Interviewer: The target is a DUF2249 domain-containing protein from Pseudomonadota.
Target sequence: MDRTLDVSALPAPEPMERILDALADLPPGDRLCVLHRREPYPLYDMLRRMGYRWEISSEDDRYRILISPVPKQQRPISRIRQQGVSRF
Starting binder, a 69-residue minibinder: NEEEEIENVSAEEAERRLRDMIEYFREKARESGRYAFAYYMMIEQLREAIKKKDAREMIRTLRDFREFA

Predicted starting complex, target first:
């Protein structure tokens, strides 16, 4: 299920804090959809290091970032996955 | 005023502003154990931007970070 968090009107540091808190509380299997006024450049390195993948798009002066955990497997060389889910 | 900052700021002034933000993030990291890791990661990003010495990129970086954290 997707959870939507609109931080586009919030002053710093709330965009960062709300996104990080929402990720910490995100139920397994859910995705977080963030709406922000600018491309959240500082967030991407954090997401990558925390094990998340994301898709970004823009709509009406806002950016939409859809965040989900990276599947735990995806090492195609030395790992055997039961169904070949390997992607980004 | 921020549009003017981008167009009229020297690389030296842009760097000074990024270093001020680094110090602010250090204080925030000390105040917030929960978000400390995020502030340290952002400090690393700001330091990399300073190394590039491009005034327009540094000011754009400052704007992006100011709106986020």
């Amino acid at each position: 299920m997707d959870r939507t968090l609109d931080v586009s009107a919030l002053p710093a540091p709330e965009p960062m804090e709300r996104i990080l808190d929402a990720l910490a509380d995100l139920p397994p299997g859910d995705r977080l959809c963030v709406l922000h006024r600018r491309e959240p450049y500082p967030l991407y390195d954090m997401l990558r290091r925390m094990g998340y993948r994301w898709e970004i798009s823009s709509e009406d002066d806002r950016y939409r970032i859809l965040i989900s955990p990276v599947p735990k497997q995806q090492r195609p060389i030395s790992r055997i996955r039961q169904q070949g889910v390997s992607r980004f | 005023n921020e549009e003017e900052e981008i167009e009229n700021v020297s690389a030296e002034e842009a760097e000074r502003r990024l270093r001020d933000m680094i110090e602010y993030f250090r204080e925030k990291a000390r105040e917030s154990g929960r978000y400390a890791f995020a502030y340290y990661m952002m400090i690393e990003q700001l330091r990399e931007a300073i190394k590039k010495k491009d005034a327009r990129e540094m000011i754009r970086t400052l704007r992006d970070f100011r709106e986020f954290a």
Every structure and every binding effect discussed here is computed, not measured, and any of them could be wrong. Take the starting design first. What would you expect M41S, R63Y and F68V, made together, to do to the strength of binding, if anything?

Designer: Probably weaken it, by the prediction. Met41 lies on the binder's third helix against the target's Met46 and Arg49; Ser41 keeps only Met46. Arg63, on the fourth helix, sits near the target's Arg38, a like charge, and Tyr63 hardly reaches it. Phe68, in the C-terminal loop, covers the target's Met16, Pro40, Pro42 and Leu43, while Val68 keeps just Pro42. Lost greasy surface is a likely reason, but three mutations moved together, so none can be blamed alone. The starting design remains the best design so far.

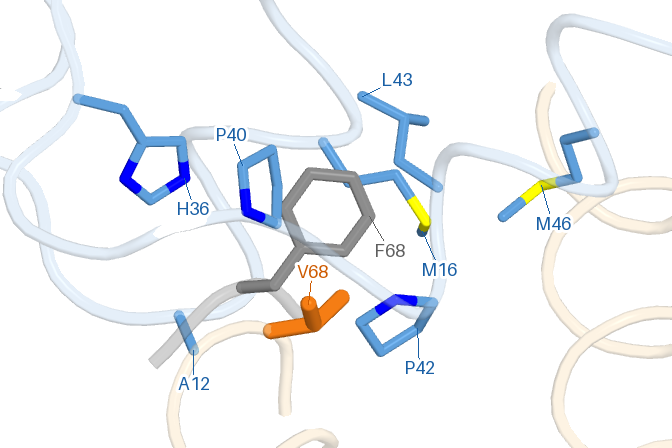
F68V beside the target's Met16, Pro40, Pro42 and Leu43, with the old side chain gray, the new one orange and the target's residues blue. Only one of the repeated predictions is pictured each time, with dashes for its possible hydrogen bonds; a bond that most other predictions lack is treated as absent in the text.

Interviewer: Does F65H favour binding or disfavour it?

Designer: It favours it, according to the model. Residue 65 is on the fourth helix, and both Phe65 and His65 rest against the target's Pro42. The listed contact is therefore unchanged and doesn't explain the gain. One possibility is that a smaller, more polar aromatic ring suits this spot better. F65H is carried forward, and this mutant becomes the best design so far.

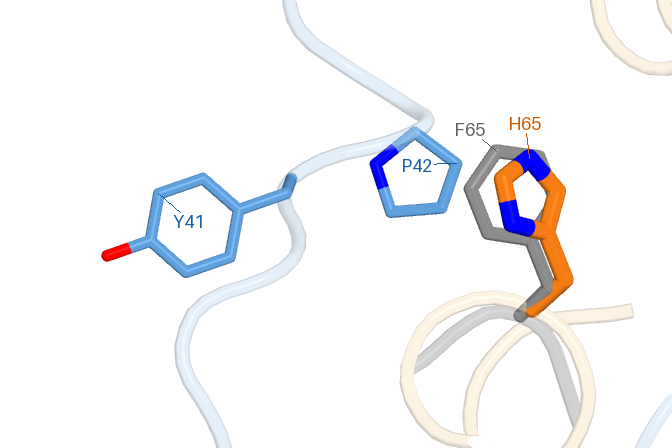
F65H next to the target's Tyr41 and Pro42.

Interviewer: Could R66I give the binder a tighter hold on the target?

Designer: No, the predicted hold stays similar. Arg66 is in the C-terminal loop and, in this design, only grazes the target's Ala12. Ile66 does the same. Nearby, the binder's Arg63 no longer sits close to the target's Arg38. With so little contact at position 66 to begin with, swapping a charged chain for a greasy one probably has little to act on. The mutation is not kept.

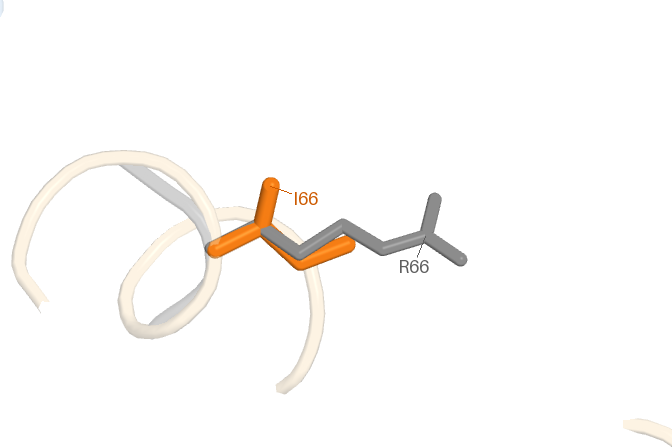
R66I in the binder's C-terminal loop, with no target residue close enough to be drawn.

Interviewer: Does F68M give this binder better affinity for the target than the best design so far has?

Designer: No, poorer affinity is predicted. Phe68 now touches the target's Pro15, Met16, Pro40, Pro42, Leu43 and Met46, and its backbone hydrogen-bonds with that of Met16. Met68 keeps Met16, Pro42 and Leu43 but loses the other three and the backbone bond. Met is greasy too, so the likely shortfall is the broad aromatic ring. A new hydrogen bond from the binder's Tyr39 to the target's Glu17 doesn't make up for it. Phe68 stays.

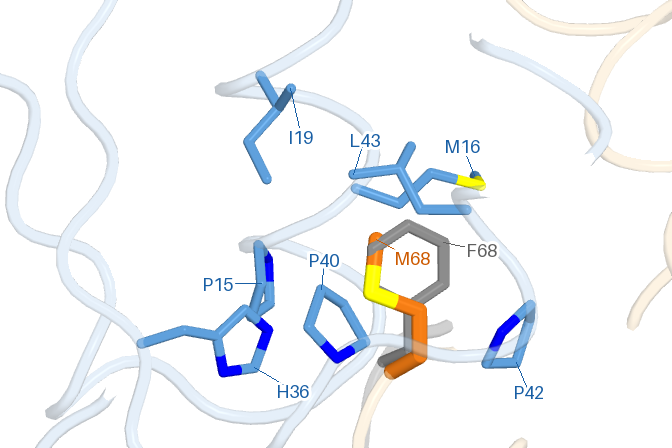
F68M among the target's Pro15, Met16, Pro40, Pro42 and Leu43.

Interviewer: What would you expect E67Q to do to the strength of binding, if anything?

Designer: Probably nothing, by the prediction. Glu67, in the same loop, lies against the target's Arg38. Gln67 keeps that contact and adds hydrogen bonds to the target's His36 and to the backbone of Glu39. Meanwhile the binder's Tyr35 and Met42 each lose a contact with a target methionine, Met16 and Met46 respectively. The new polar bonds may simply be offset by those losses. Glu67 is retained.

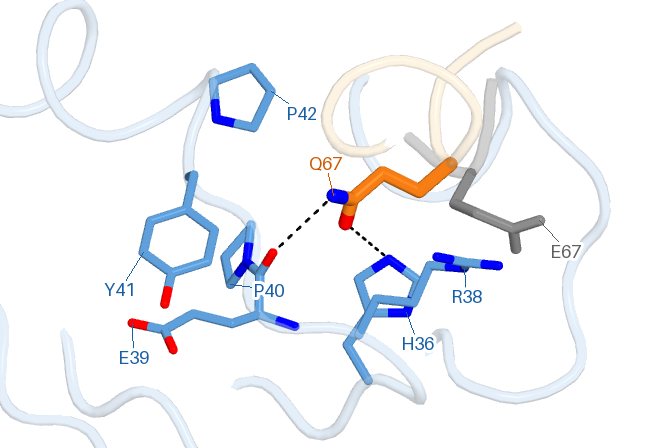
E67Q facing the target's His36, Arg38 and Glu39.

Interviewer: Does E67G favour binding or disfavour it?

Designer: Neither, it seems, from the modelled result. Glycine has no side chain, so the contact with the target's Arg38 shrinks to almost nothing. The binder's Gln45 also loses its hydrogen bond to the backbone of the target's Pro42, while Tyr39 gains one to Glu17. Since removing the side chain costs so little overall, Glu67 was probably contributing little. The best design so far is unchanged.

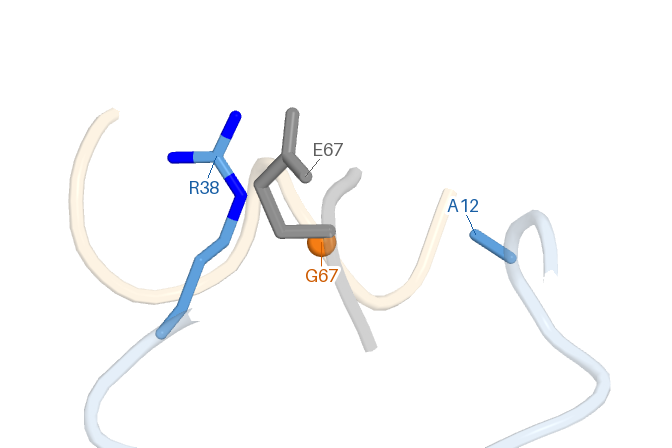
E67G near the target's Ala12 and Arg38.

Interviewer: Could N1S, M42L and E67D together give the binder a tighter hold on the target?

Designer: Yes, a tighter hold is predicted. Residue 1 is in a loop and touches nothing on the target before or after. On the third helix, Met42 contacts the target's Met16, Pro42 and Met46; Leu42 keeps the two methionines. Asp67 changes most: it forms salt bridges with the target's Arg37 and Arg38, and its backbone hydrogen-bonds to His36. Elsewhere, the binder's Glu44 now pairs with the target's Arg49. An acid placed between two arginines is a plausible source of the gain, but the mutations came together and the credit can't be divided. All three are carried forward in the new best design so far.

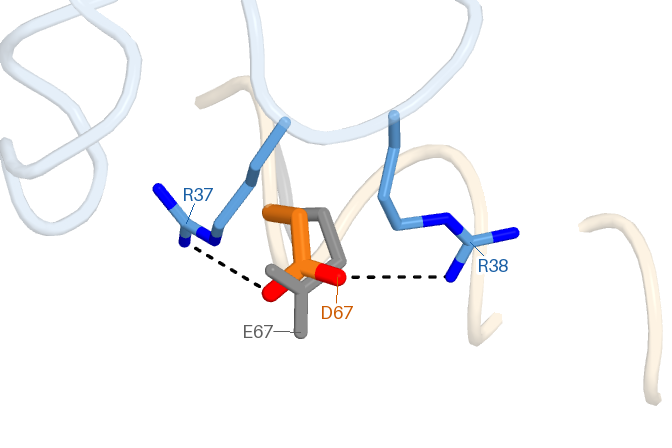
E67D beside the target's Arg37 and Arg38.

Interviewer: Does Y35E give this binder better affinity for the target than the best design so far has?

Designer: No, far poorer affinity is predicted. Tyr35, in the loop before the third helix, lies against the target's Glu17, Leu20 and Asp21 and hydrogen-bonds to Asp21. For the Glu35 mutant the model gives no reliable bound arrangement, so there are no new contacts to compare. The likely trouble is charge: an acid here would face two target acids. Tyr35 stays.

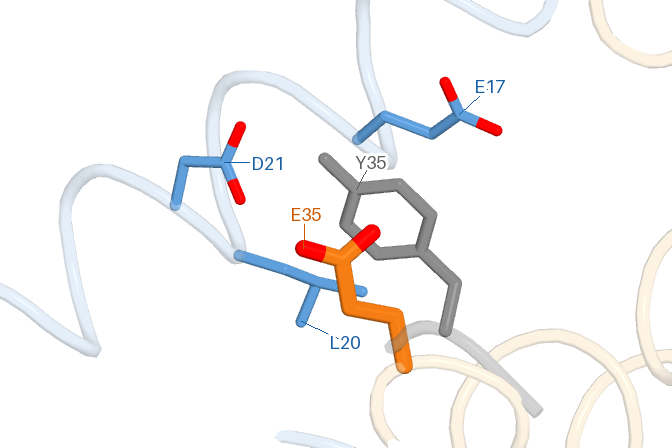
Y35E, laid onto the earlier design's pose, facing the target's Glu17, Leu20 and Asp21.

Interviewer: What would you expect F68K to do to the strength of binding, if anything?

Designer: Probably weaken it, and by a large margin in the prediction. Lys68 touches only the target's Arg38 and Pro42, giving up Phe68's contacts with Pro15, Met16, Pro40, Leu43 and Met46 and the backbone bond with Met16. Salt bridges from the binder's Asp64 to Arg38 and Asp67 to Arg37 disappear as well. A charged chain is a poor replacement for an aromatic ring on a greasy surface, and this one also sits beside a like charge. Phe68 is kept.

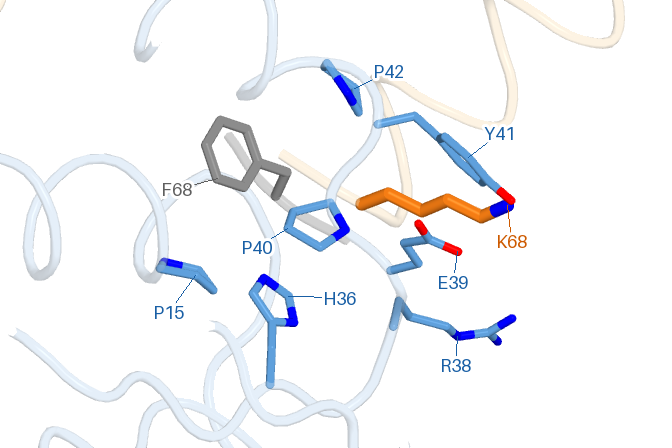
F68K near the target's Arg38 and Pro42, with Pro15 and Pro40 also drawn.

Interviewer: Does Q45I favour binding or disfavour it?

Designer: It strongly disfavours it, by the prediction. Gln45, on the third helix, lies against the target's Pro42, and its side chain hydrogen-bonds to that residue's backbone. Ile45 can't form such a bond and instead rests against Asp45 of the target, an acid that offers a greasy chain little. Other contacts fall away too, including the binder's salt bridges to Arg37 and Arg38. Losing the polar group is the likeliest root of the problem. Gln45 remains.

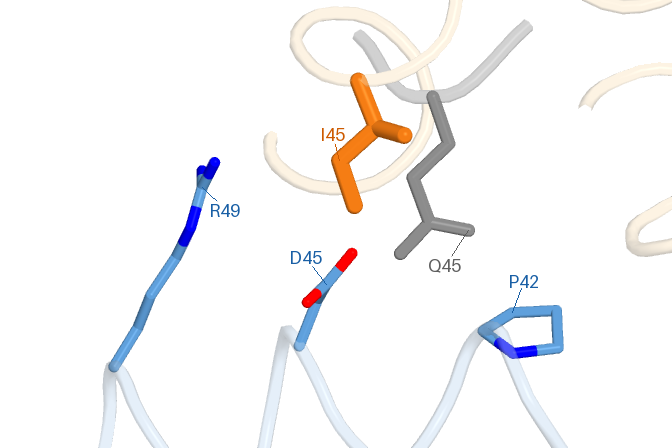
Q45I beside the target's Pro42, Asp45 and Arg49.

Interviewer: Could D20R give the binder a tighter hold on the target?

Designer: Yes, a tighter hold is predicted, although the contacts don't explain why. Residue 20 is on the second helix and touches no target residue as either Asp or Arg. Elsewhere the changes are mixed. The binder's Tyr39 gains contact with the target's Pro13, and Arg66 now lies along Arg38 despite the like charge. Against that, Asp64 loses its salt bridge with Arg38, and Phe68 its backbone bond with Met16. D20R is carried forward, making this mutant the best design so far.

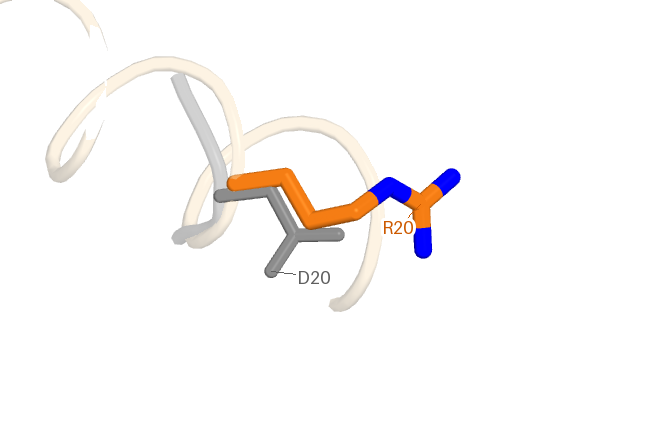
D20R on the binder's second helix, with no target residue close enough to be drawn.

Interviewer: Does E44D give this binder better affinity for the target than the best design so far has?

Designer: No, about equal affinity is predicted. Glu44, on the third helix, forms a salt bridge with the target's Arg49. Asp44 carries the same charge on a shorter chain and makes no steady contact, probably because it falls short. That the prediction barely moves suggests this salt bridge adds little overall. Glu44 is kept.

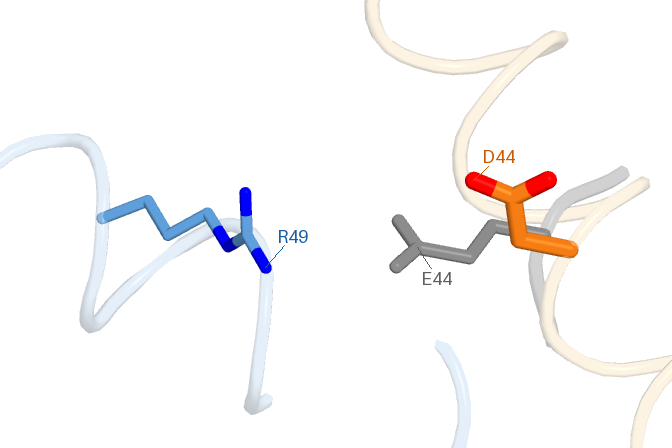
E44D opposite the target's Arg49.

Interviewer: What would you expect R66K to do to the strength of binding, if anything?

Designer: Probably nothing, as modelled. Arg66 now lies along the target's Arg38, and Lys66 does the same, with the like charges still close. Both are long, positively charged chains, which likely explains the similar result. The best design so far keeps Arg66.

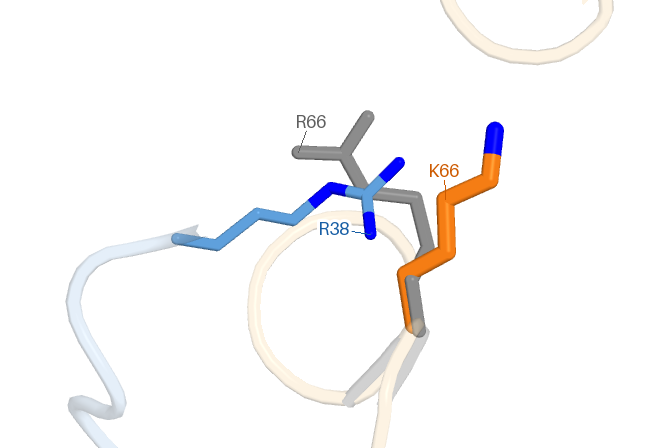
R66K alongside the target's Arg38.

Interviewer: Does the combination of Y35L, M41L and R66E favour binding or disfavour it?

Designer: It disfavours it, by the prediction. Leu35 still touches the target's Glu17 and Leu20 but loses Asp21, along with Tyr35's hydrogen bond. Leu41 keeps Met46 and Arg49 and drops Asp45. Glu66 pulls away from Arg38 and only grazes Ala12, even though its charge is opposite to the arginine's. Losing the tyrosine's polar group may well matter, but the three effects can't be separated. None of these mutations is kept.

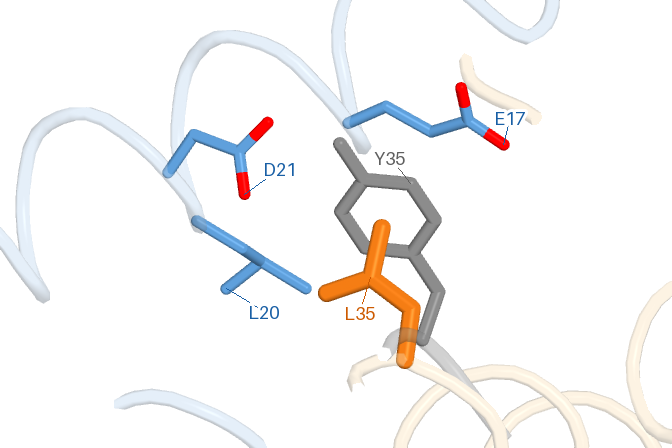
Y35L against the target's Glu17, Leu20 and Asp21.

Interviewer: Could L42F give the binder a tighter hold on the target?

Designer: No, a much looser hold is predicted. Leu42 touches the target's Met16 and Met46; Phe42 touches both and adds Pro42. So the residue gains contact while the mutant loses ground. The ring may be too bulky for this spot: the binder's Tyr39 loses Pro13 and Gln45 loses its packing on Pro42. Leu42 stays.

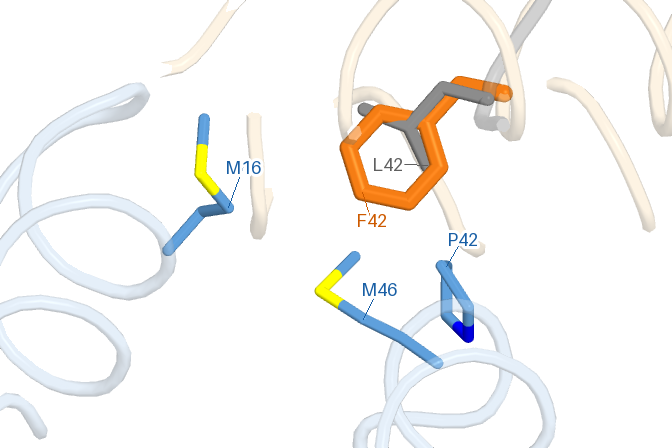
L42F among the target's Met16, Pro42 and Met46.

Interviewer: R66I was tried earlier in a different background. Does it give this binder better affinity for the target than the best design so far has?

Designer: No, poorer affinity is predicted this time. Arg66 now lies along the target's Arg38, whereas before it hardly touched the target. Ile66 makes no steady contact, and the binder's Tyr39 and Asp67 lose Pro13 and His36. The shorter, greasy chain probably gives up a contact that the long arginine had gained. Arg66 is kept.

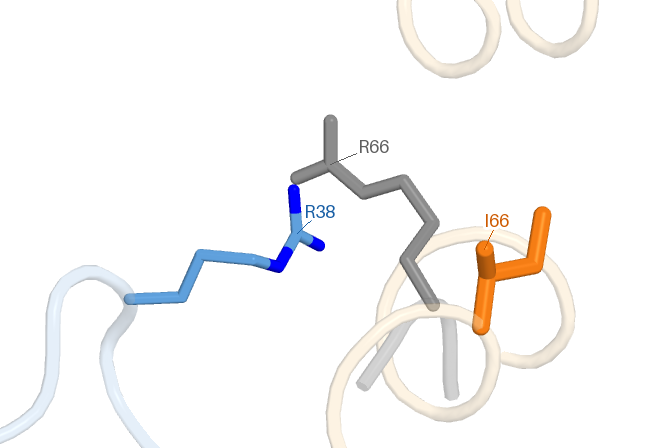
R66I near the target's Arg38.

Interviewer: Which design comes out best overall?

Designer: The D20R mutant, which also carries F65H, N1S, M42L and E67D. Its predicted binding is far stronger than the starting design's.
Final sequence: SEEEEIENVSAEEAERRLRRMIEYFREKARESGRYAFAYYMLIEQLREAIKKKDAREMIRTLRDHRDFA

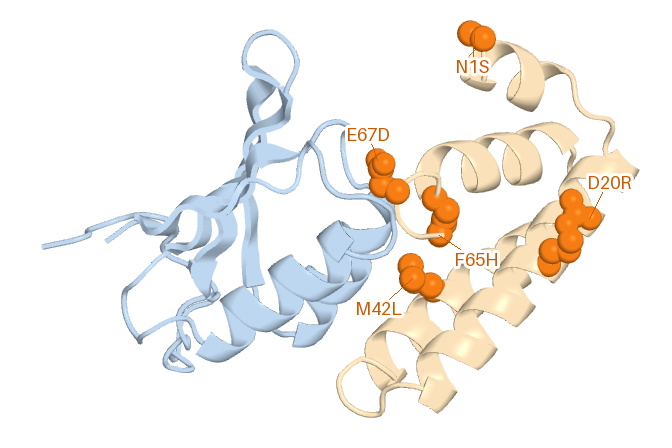
The whole final complex, with the target pale blue, the binder pale orange and the side chains that differ from the start as orange spheres.

Interviewer: What does this target want from a binder?

Designer: The predictions favor a broad aromatic at 68, over the target's Met16, Pro40 and Pro42; Met and Lys both do worse there, Lys by far. At 35 they favor Tyr, which pairs greasy contact with a hydrogen bond to Asp21. Avoid an acid there; Leu also looks doubtful, though it was tried only in company. Position 45 needs a polar side chain such as Gln to bond with Pro42's backbone, not a greasy one.

At 42, a compact greasy chain such as Leu suits the two methionines, and Phe is best avoided. His is favored over Phe at 65. Asp at 67 looks promising beside Arg37 and Arg38, but its benefit was never isolated, and Glu, Gln and Gly there are predicted to be roughly equal. At 66, keep a long, positive chain once it lies along Arg38. Position 44 tolerates Glu or Asp. Finally, D20R is a reminder that a residue away from the interface can shift the prediction for reasons the contacts don't show.